Mutations in a nanobody designed against a Sphingobacteriaceae response regulator

The target is a response regulator from Sphingobacteriaceae.

Target sequence: MAKRILILDDDKDILYFCSIISEELGLEVETSNTTEDIVSQVQAKSPDIILLDNWMPGPGGLKSIALLKGDVRFKHIPIIFFSANNDFDKIAQNSQADVYLKKPFDVTELEQVILKQLNL

Starting nanobody, numbered sequentially along the chain: QVQLVESGGGSVQAGGSLRLSCAASGKTEFKGTVGWFRQAPGKEREGVAALYTGLEATYYADSVKGRFTVSLDNAKNTVYLQMNSLKPEDTALYYCAADDGFDLFPKFEVDPAYWGQGTQVTVSA

The two are predicted to dock like this:
């Protein structure tokens, strides 16, 4: 079965762009434009990896990471976290994400990170 | 009709730098993807770099990563390719290319909608 990625970003162009990249890697793609009820979303969508933007409606990226890593059912799902936030380095150092990507990002770098986290 | 016009090509010794420019004639704001291809004599055309405008994402071929930088000046509607630490293997005809979509050229084999005529870069040993 193909691996599944859940992409969370409130920018629909980013969702589309990352979906194309993920589909070209052979992944099944689920998208969301909000972190509302993130634990329920993850339970319903059963992703193998999560790509998460920092600035979003709902609790936001950092709180979403903490919620998922605090849940024994989902704490092992890799989370890739990225943002163009000016305080990115401080936010990244204080988060529990598995990988941090600063925007602007290289497409090949994103692909390599996804594949590494999925052991592909 | 949109035409892409490259400039900045020339001859340089290995280790040198060149900056290529690409301006749109007929004035259209760059939207979607803008990037650079190159073709050396006797070789297939290859993608070099791209900027996915508004998405804060770029692409670089492995052979140029760390040496080349693509950028956009919105005020001038001009795309640049800064080429540093040039090698004889970088000798090629360089083309600017653009498309209104994000079909991930040049990383994937998708032809852009607009092409420039090319500017020659020659790097001497």
């Amino acid at each position: 079965m193909a691996k599944r990625i859940l992409i969370l970003d409130d920018d629909k162009d980013i969702l589309y762009f990352c979906s194309i990249i993920s589909e070209e890697l052979g992944l099944e793609v689920e998208t969301s434009n909000t972190t509302e009820d993130i634990v329920s979303q993850v339970q319903a969508k059963s992703p193998d990896i999560i790509l998460l933007d920092n600035w979003m409606p709902g609790p936001g990226g950092l709180k979403s990471i903490a919620l998922l890593k605090g849940d024994v059912r989902f704490k092992h799902i890799p989370i890739i976290f990225f943002s163009a936030n000016n305080d990115f380095d401080k936010i990244a150092q204080n988060s529990q994400a598995d990988v941090y990507l600063k925007k602007p990002f290289d497409v090949t770098e994103l692909e390599q990170v996804i594949l590494k986290q999925l052991n592909l | 009709q949109v035409q892409l016009v490259e400039s900045g090509g020339g001859s340089v010794q290995a280790g040198g730098s060149l900056r290529l420019s690409c301006a749109a004639s007929g004035k259209t704001e760059f939207k979607g993807t803008v990037g650079w291809f190159r073709q050396a004599p006797g070789k297939e055309r290859e993608g070099v770099a791209a900027l996915y405008t508004g998405l804060e994402a770029t692409y670089y071929a492995d052979s140029v990563k760390g040496r080349f930088t693509v950028s956009l000046d919105n005020a001038k509607n001009t795309v640049y390719l800064q080429m540093n630490s040039l090698k004889p293997e970088d000798t090629a005809l360089y083309y600017c290319a653009a498309d209104d979509g994000f079909d991930l050229f040049p990383k994937f084999e998708v032809d852009p909608a607009y092409w420039g005529q090319g500017t020659q870069v020659t790097v001497s040993a």

All structures and binding changes described here are computed predictions rather than laboratory measurements.

The first mutant carries F102L in the nanobody's CDR3. On this prediction, the mutation would leave binding about the same. F102 only grazes target F17 and I20, whereas leucine rests against target D13 and Y16, and binder F108 gains a contact with target I21. The added contacts bring no evident benefit, and the starting design remains the incumbent, the best design so far and the parent of the next mutant.

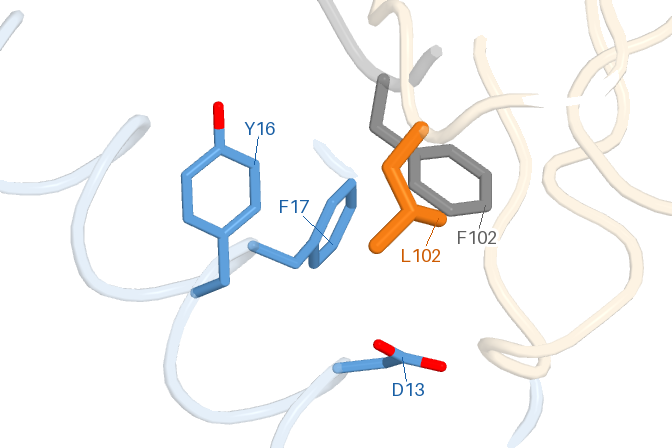
F102L near target D13, Y16 and F17, with the old side chain in gray, the new one in orange and target residues in blue. In every panel, a dashed line is a polar contact in that particular model; the text follows the consensus of the predictions, so the two can differ.

L55N, in CDR2, probably impairs binding, according to the prediction. L55 lies against D13, I14 and F17 on a target helix, and with asparagine the nanobody can no longer be placed reliably. A polar amide, though similar in size to leucine, is presumably a poor partner for the nonpolar I14 and F17. Leucine is kept.

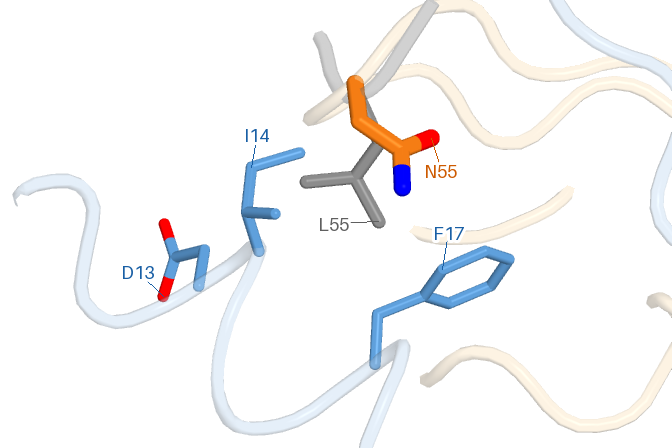
L55N, overlaid on the incumbent's pose, beside target D13, I14 and F17.

F102E is predicted to leave binding to the target essentially unchanged. Glutamate trades the marginal contacts with target F17 and I20 for a marginal one with D13. Binder P106 now meets target F17, I20 and I21, while binder Y52, A57 and L104 lose contact with target V107, F17 and I20, respectively. These gains and losses may offset each other, and the mutation is not adopted.

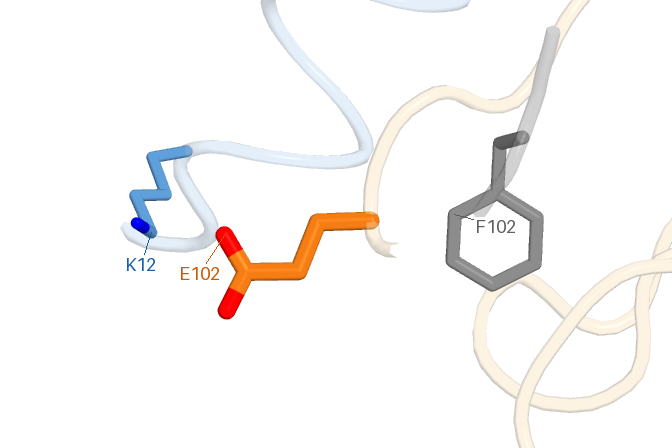
F102E near target K12, with the incumbent overlaid on the mutant's pose.

On this prediction, Y59A in CDR2 would make binding weaker. Y59 only brushes target D106 and T108, yet the alanine mutant has no well-defined binding mode. Such light contacts do not explain the loss, although the ring might support the nanobody's own structure. Tyrosine stays.

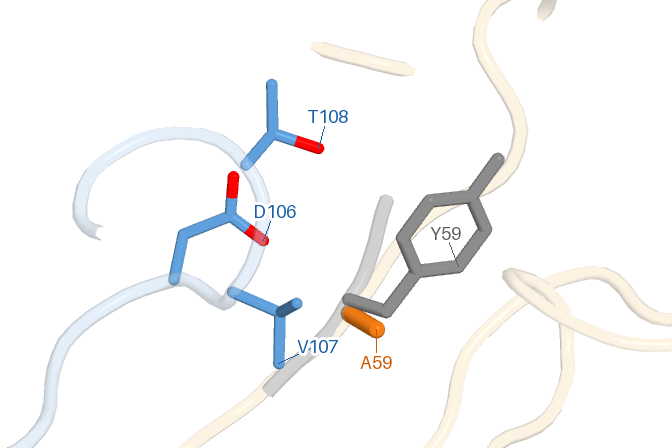
Y59A with target D106, V107 and T108.

As modelled, L55S probably impairs binding. Leucine's packing against target D13, I14 and F17 gives way to an uncertain placement of the nanobody. Serine is both small and polar, and its agreement with asparagine suggests that this patch needs nonpolar cover. The incumbent stands.

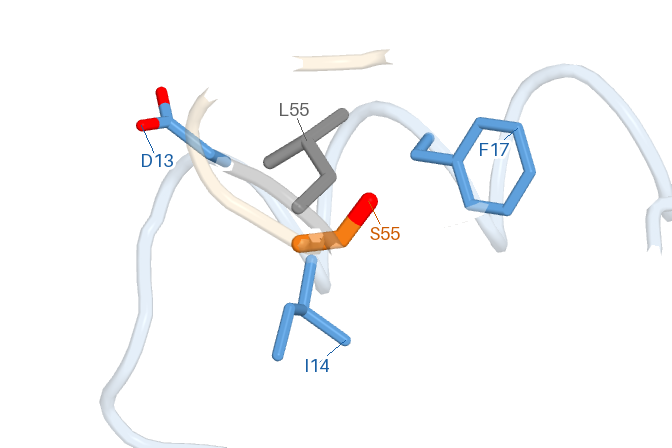
L55S with target D13, I14 and F17.

K107L, in CDR3, is predicted to weaken binding to the target. Binder K107 lies along target V107 and forms a salt bridge with target E111, while the mutant yields no dependable complex. Leucine can supply hydrocarbon but cannot pair with a carboxylate, so the missing charge is a plausible cause. Lysine is retained.

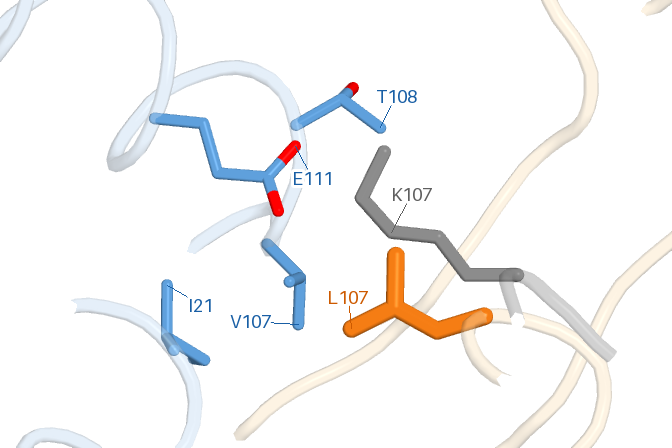
Binder K107L with target I21, V107, T108 and E111.

On this prediction, A57L in CDR2 would make binding weaker. The alanine sits against two aromatic target residues, F17 and F105, and with leucine the nanobody's position becomes uncertain. There may be room for little more than a methyl group here, even though the surroundings are hydrophobic. Alanine is kept.

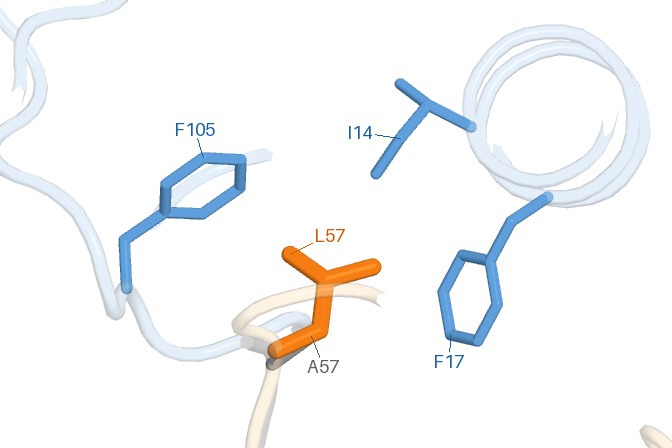
A57L with target I14, F17 and F105.

The CDR2 double mutation Y52P and E56K is expected to impair binding. In the incumbent, Y52 contacts target F17 and V107, while E56 lies against target K103 and P104 and forms a backbone hydrogen bond with target F105. The mutant cannot be placed with confidence. Proline removes an aromatic ring and constrains the backbone, and lysine brings a positive charge near target K103. Either could be responsible, and neither is carried forward.

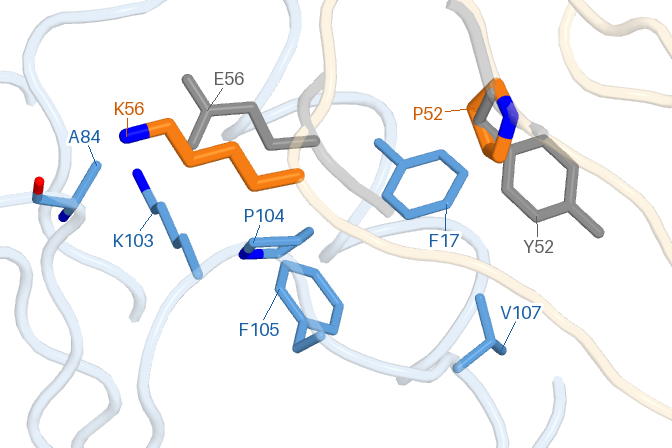
Y52P and E56K, overlaid on the incumbent's pose, with target F17, A84, K103, P104, F105 and V107.

L55R combined with Y59T is predicted to weaken binding to the target. The mutant replaces both the leucine on target D13, I14 and F17 and the tyrosine skirting target D106 and T108, and no reliable arrangement emerges. Arginine could in principle pair with D13, but its charge may be ill suited to the adjoining nonpolar surface. Both positions have already proved sensitive alone, so the loss cannot be assigned to one. The incumbent is unchanged.

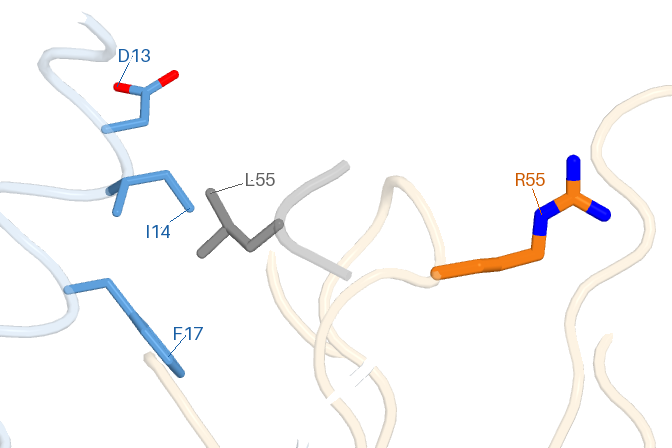
L55R, overlaid on the incumbent's pose, with target D13, I14 and F17.

On this prediction, E56D together with Y59D would make binding weaker. The mutant's contacts are too uncertain to describe. Aspartate at 56 keeps the charge but shortens the side chain that reaches target K103 and P104, while aspartate at 59 removes the ring and puts an acid near target D106. Lost packing and repulsion are both possible, and the pair is discarded.

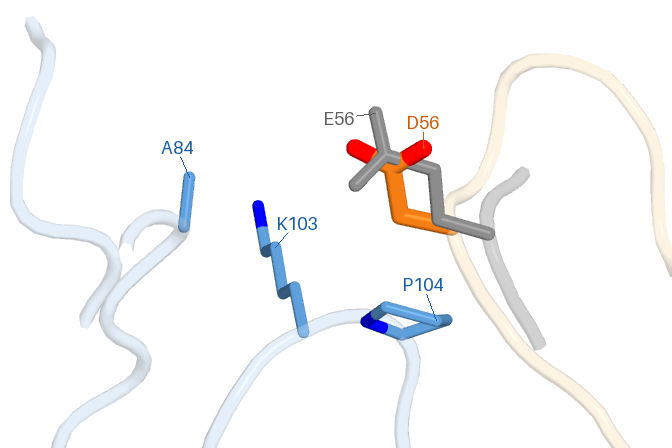
E56D with target A84, K103 and P104.

As modelled, F102I probably makes no appreciable difference to binding. Isoleucine settles against target D13, in place of phenylalanine's glancing contacts with target F17 and I20. Since leucine, glutamate and isoleucine all fare about as well as phenylalanine, this side chain appears to contribute little. The starting design is still the incumbent.

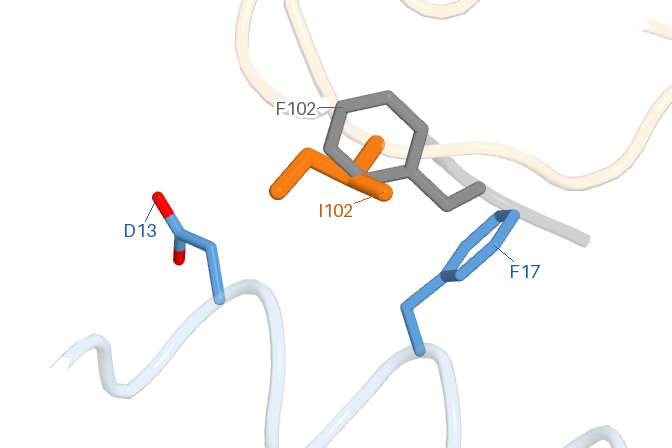
F102I with target D13 and F17.

T58I, in CDR2, is predicted to strengthen binding to the target. T58 forms backbone hydrogen bonds with target F105 and V107, and isoleucine preserves them while adding a contact with target P104. Isoleucine is β-branched like threonine but larger and nonpolar, which may let it cover the proline ring without disturbing the backbone pairing. This mutant becomes the incumbent.

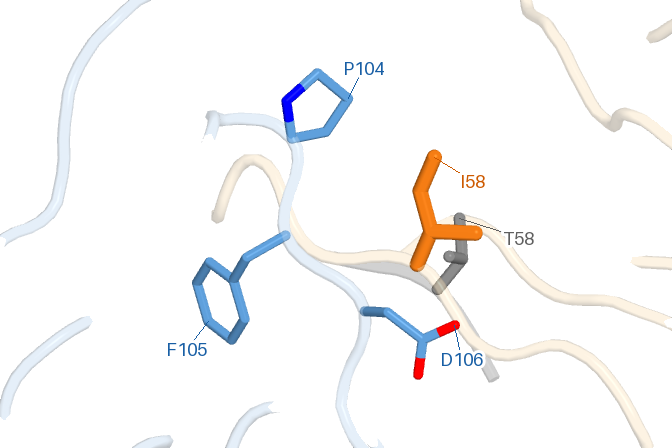
T58I with target P104, F105 and D106.

On this prediction, adding G54Y in CDR2 would make binding weaker. G54 has no persistent contact with the target, and the tyrosine mutant lacks a trustworthy pose, so the contacts offer no explanation. The loop may need glycine's backbone freedom, or it may have no room for a ring. The T58I mutant remains the incumbent.

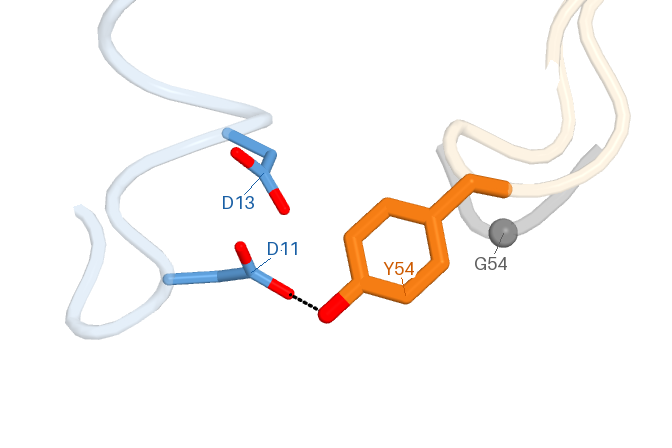
G54Y with target D11 and D13.

L55V together with I58E is expected to improve binding. Valine keeps leucine's contacts with target D13, I14 and F17, consistent with a need for a nonpolar residue at 55. Glutamate keeps the backbone hydrogen bonds to target F105 and V107 but gives up the contact with P104. The contacts therefore do not account for the gain, and neither mutation is tested alone. Both pass into the new incumbent.

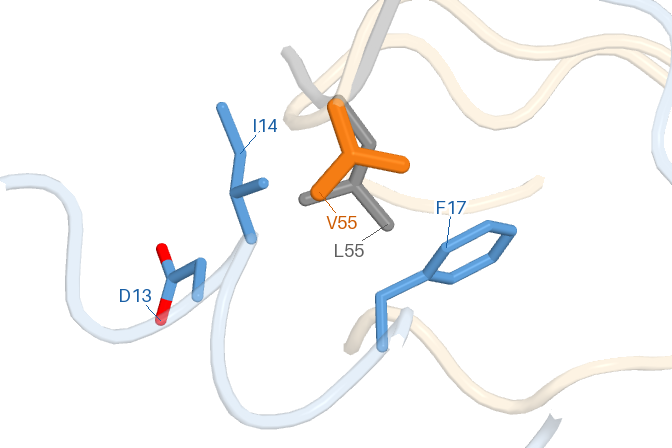
L55V with target D13, I14 and F17.

E58Y is predicted to strengthen binding to the target. Where glutamate offers only the backbone hydrogen bonds to target F105 and V107, tyrosine retains these and also lies across target P104, F105 and D106. The broad ring plausibly covers more of this loop, and removing a negative charge near D106 may help as well. This mutant becomes the incumbent.

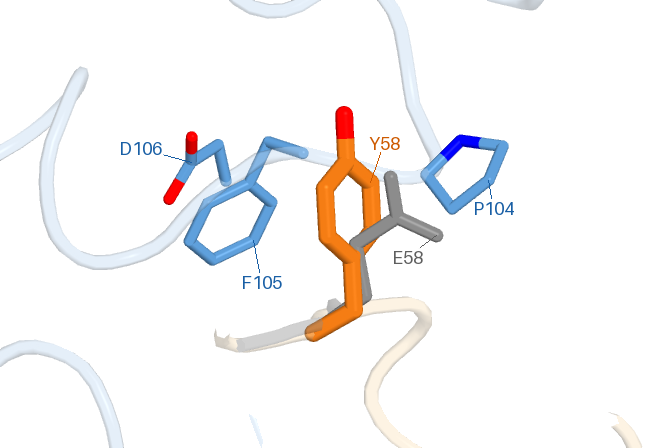
E58Y with target P104, F105 and D106.

The best design overall thus differs from the start by L55V and T58Y. Its interface is modelled with confidence, and its predicted binding is far better than that of the starting nanobody.

Final sequence: QVQLVESGGGSVQAGGSLRLSCAASGKTEFKGTVGWFRQAPGKEREGVAALYTGVEAYYYADSVKGRFTVSLDNAKNTVYLQMNSLKPEDTALYYCAADDGFDLFPKFEVDPAYWGQGTQVTVSA

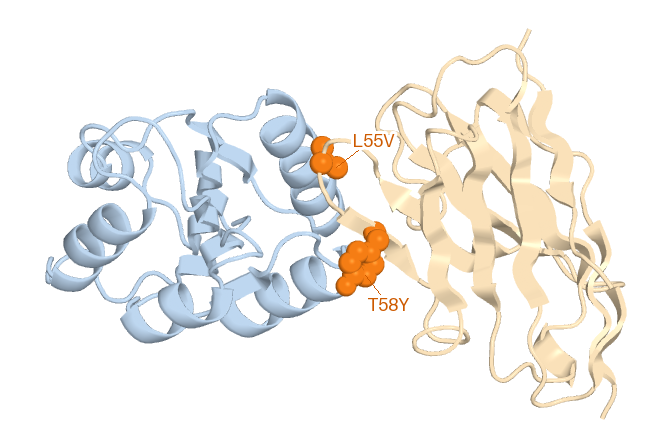
The final complex, with the target in pale blue, the nanobody in pale orange and the changed side chains, V55 and Y58, as orange spheres.

The predictions favor a binder whose CDR2 pairs with the target backbone at F105 and V107, through positions 56 and 58, while covering the nonpolar helix surface at target I14 and F17. The pairing survives every residue tried at 58, and tyrosine, which also covers the neighboring loop, does best there. Position 55 suits an aliphatic residue such as valine or leucine, and position 57 a small one such as alanine, with the aromatic Y52 against target F17 and V107. Binder K107 supplies a positive charge for target E111. The salt bridge from framework K65 to target D106 also persists, as do the CDR3 contacts of L104 with target F17 and I20 and of F108 with target E24, although no mutation tests them. Binder position 102 tolerates each substitution tried, without gain.

The predictions argue against polar residues at binder position 55, added bulk at 54 or 57, and loss of the Y59 ring or the K107 charge. Y52P, L55R, E56K and E56D also warrant caution, although each is seen only alongside another mutation.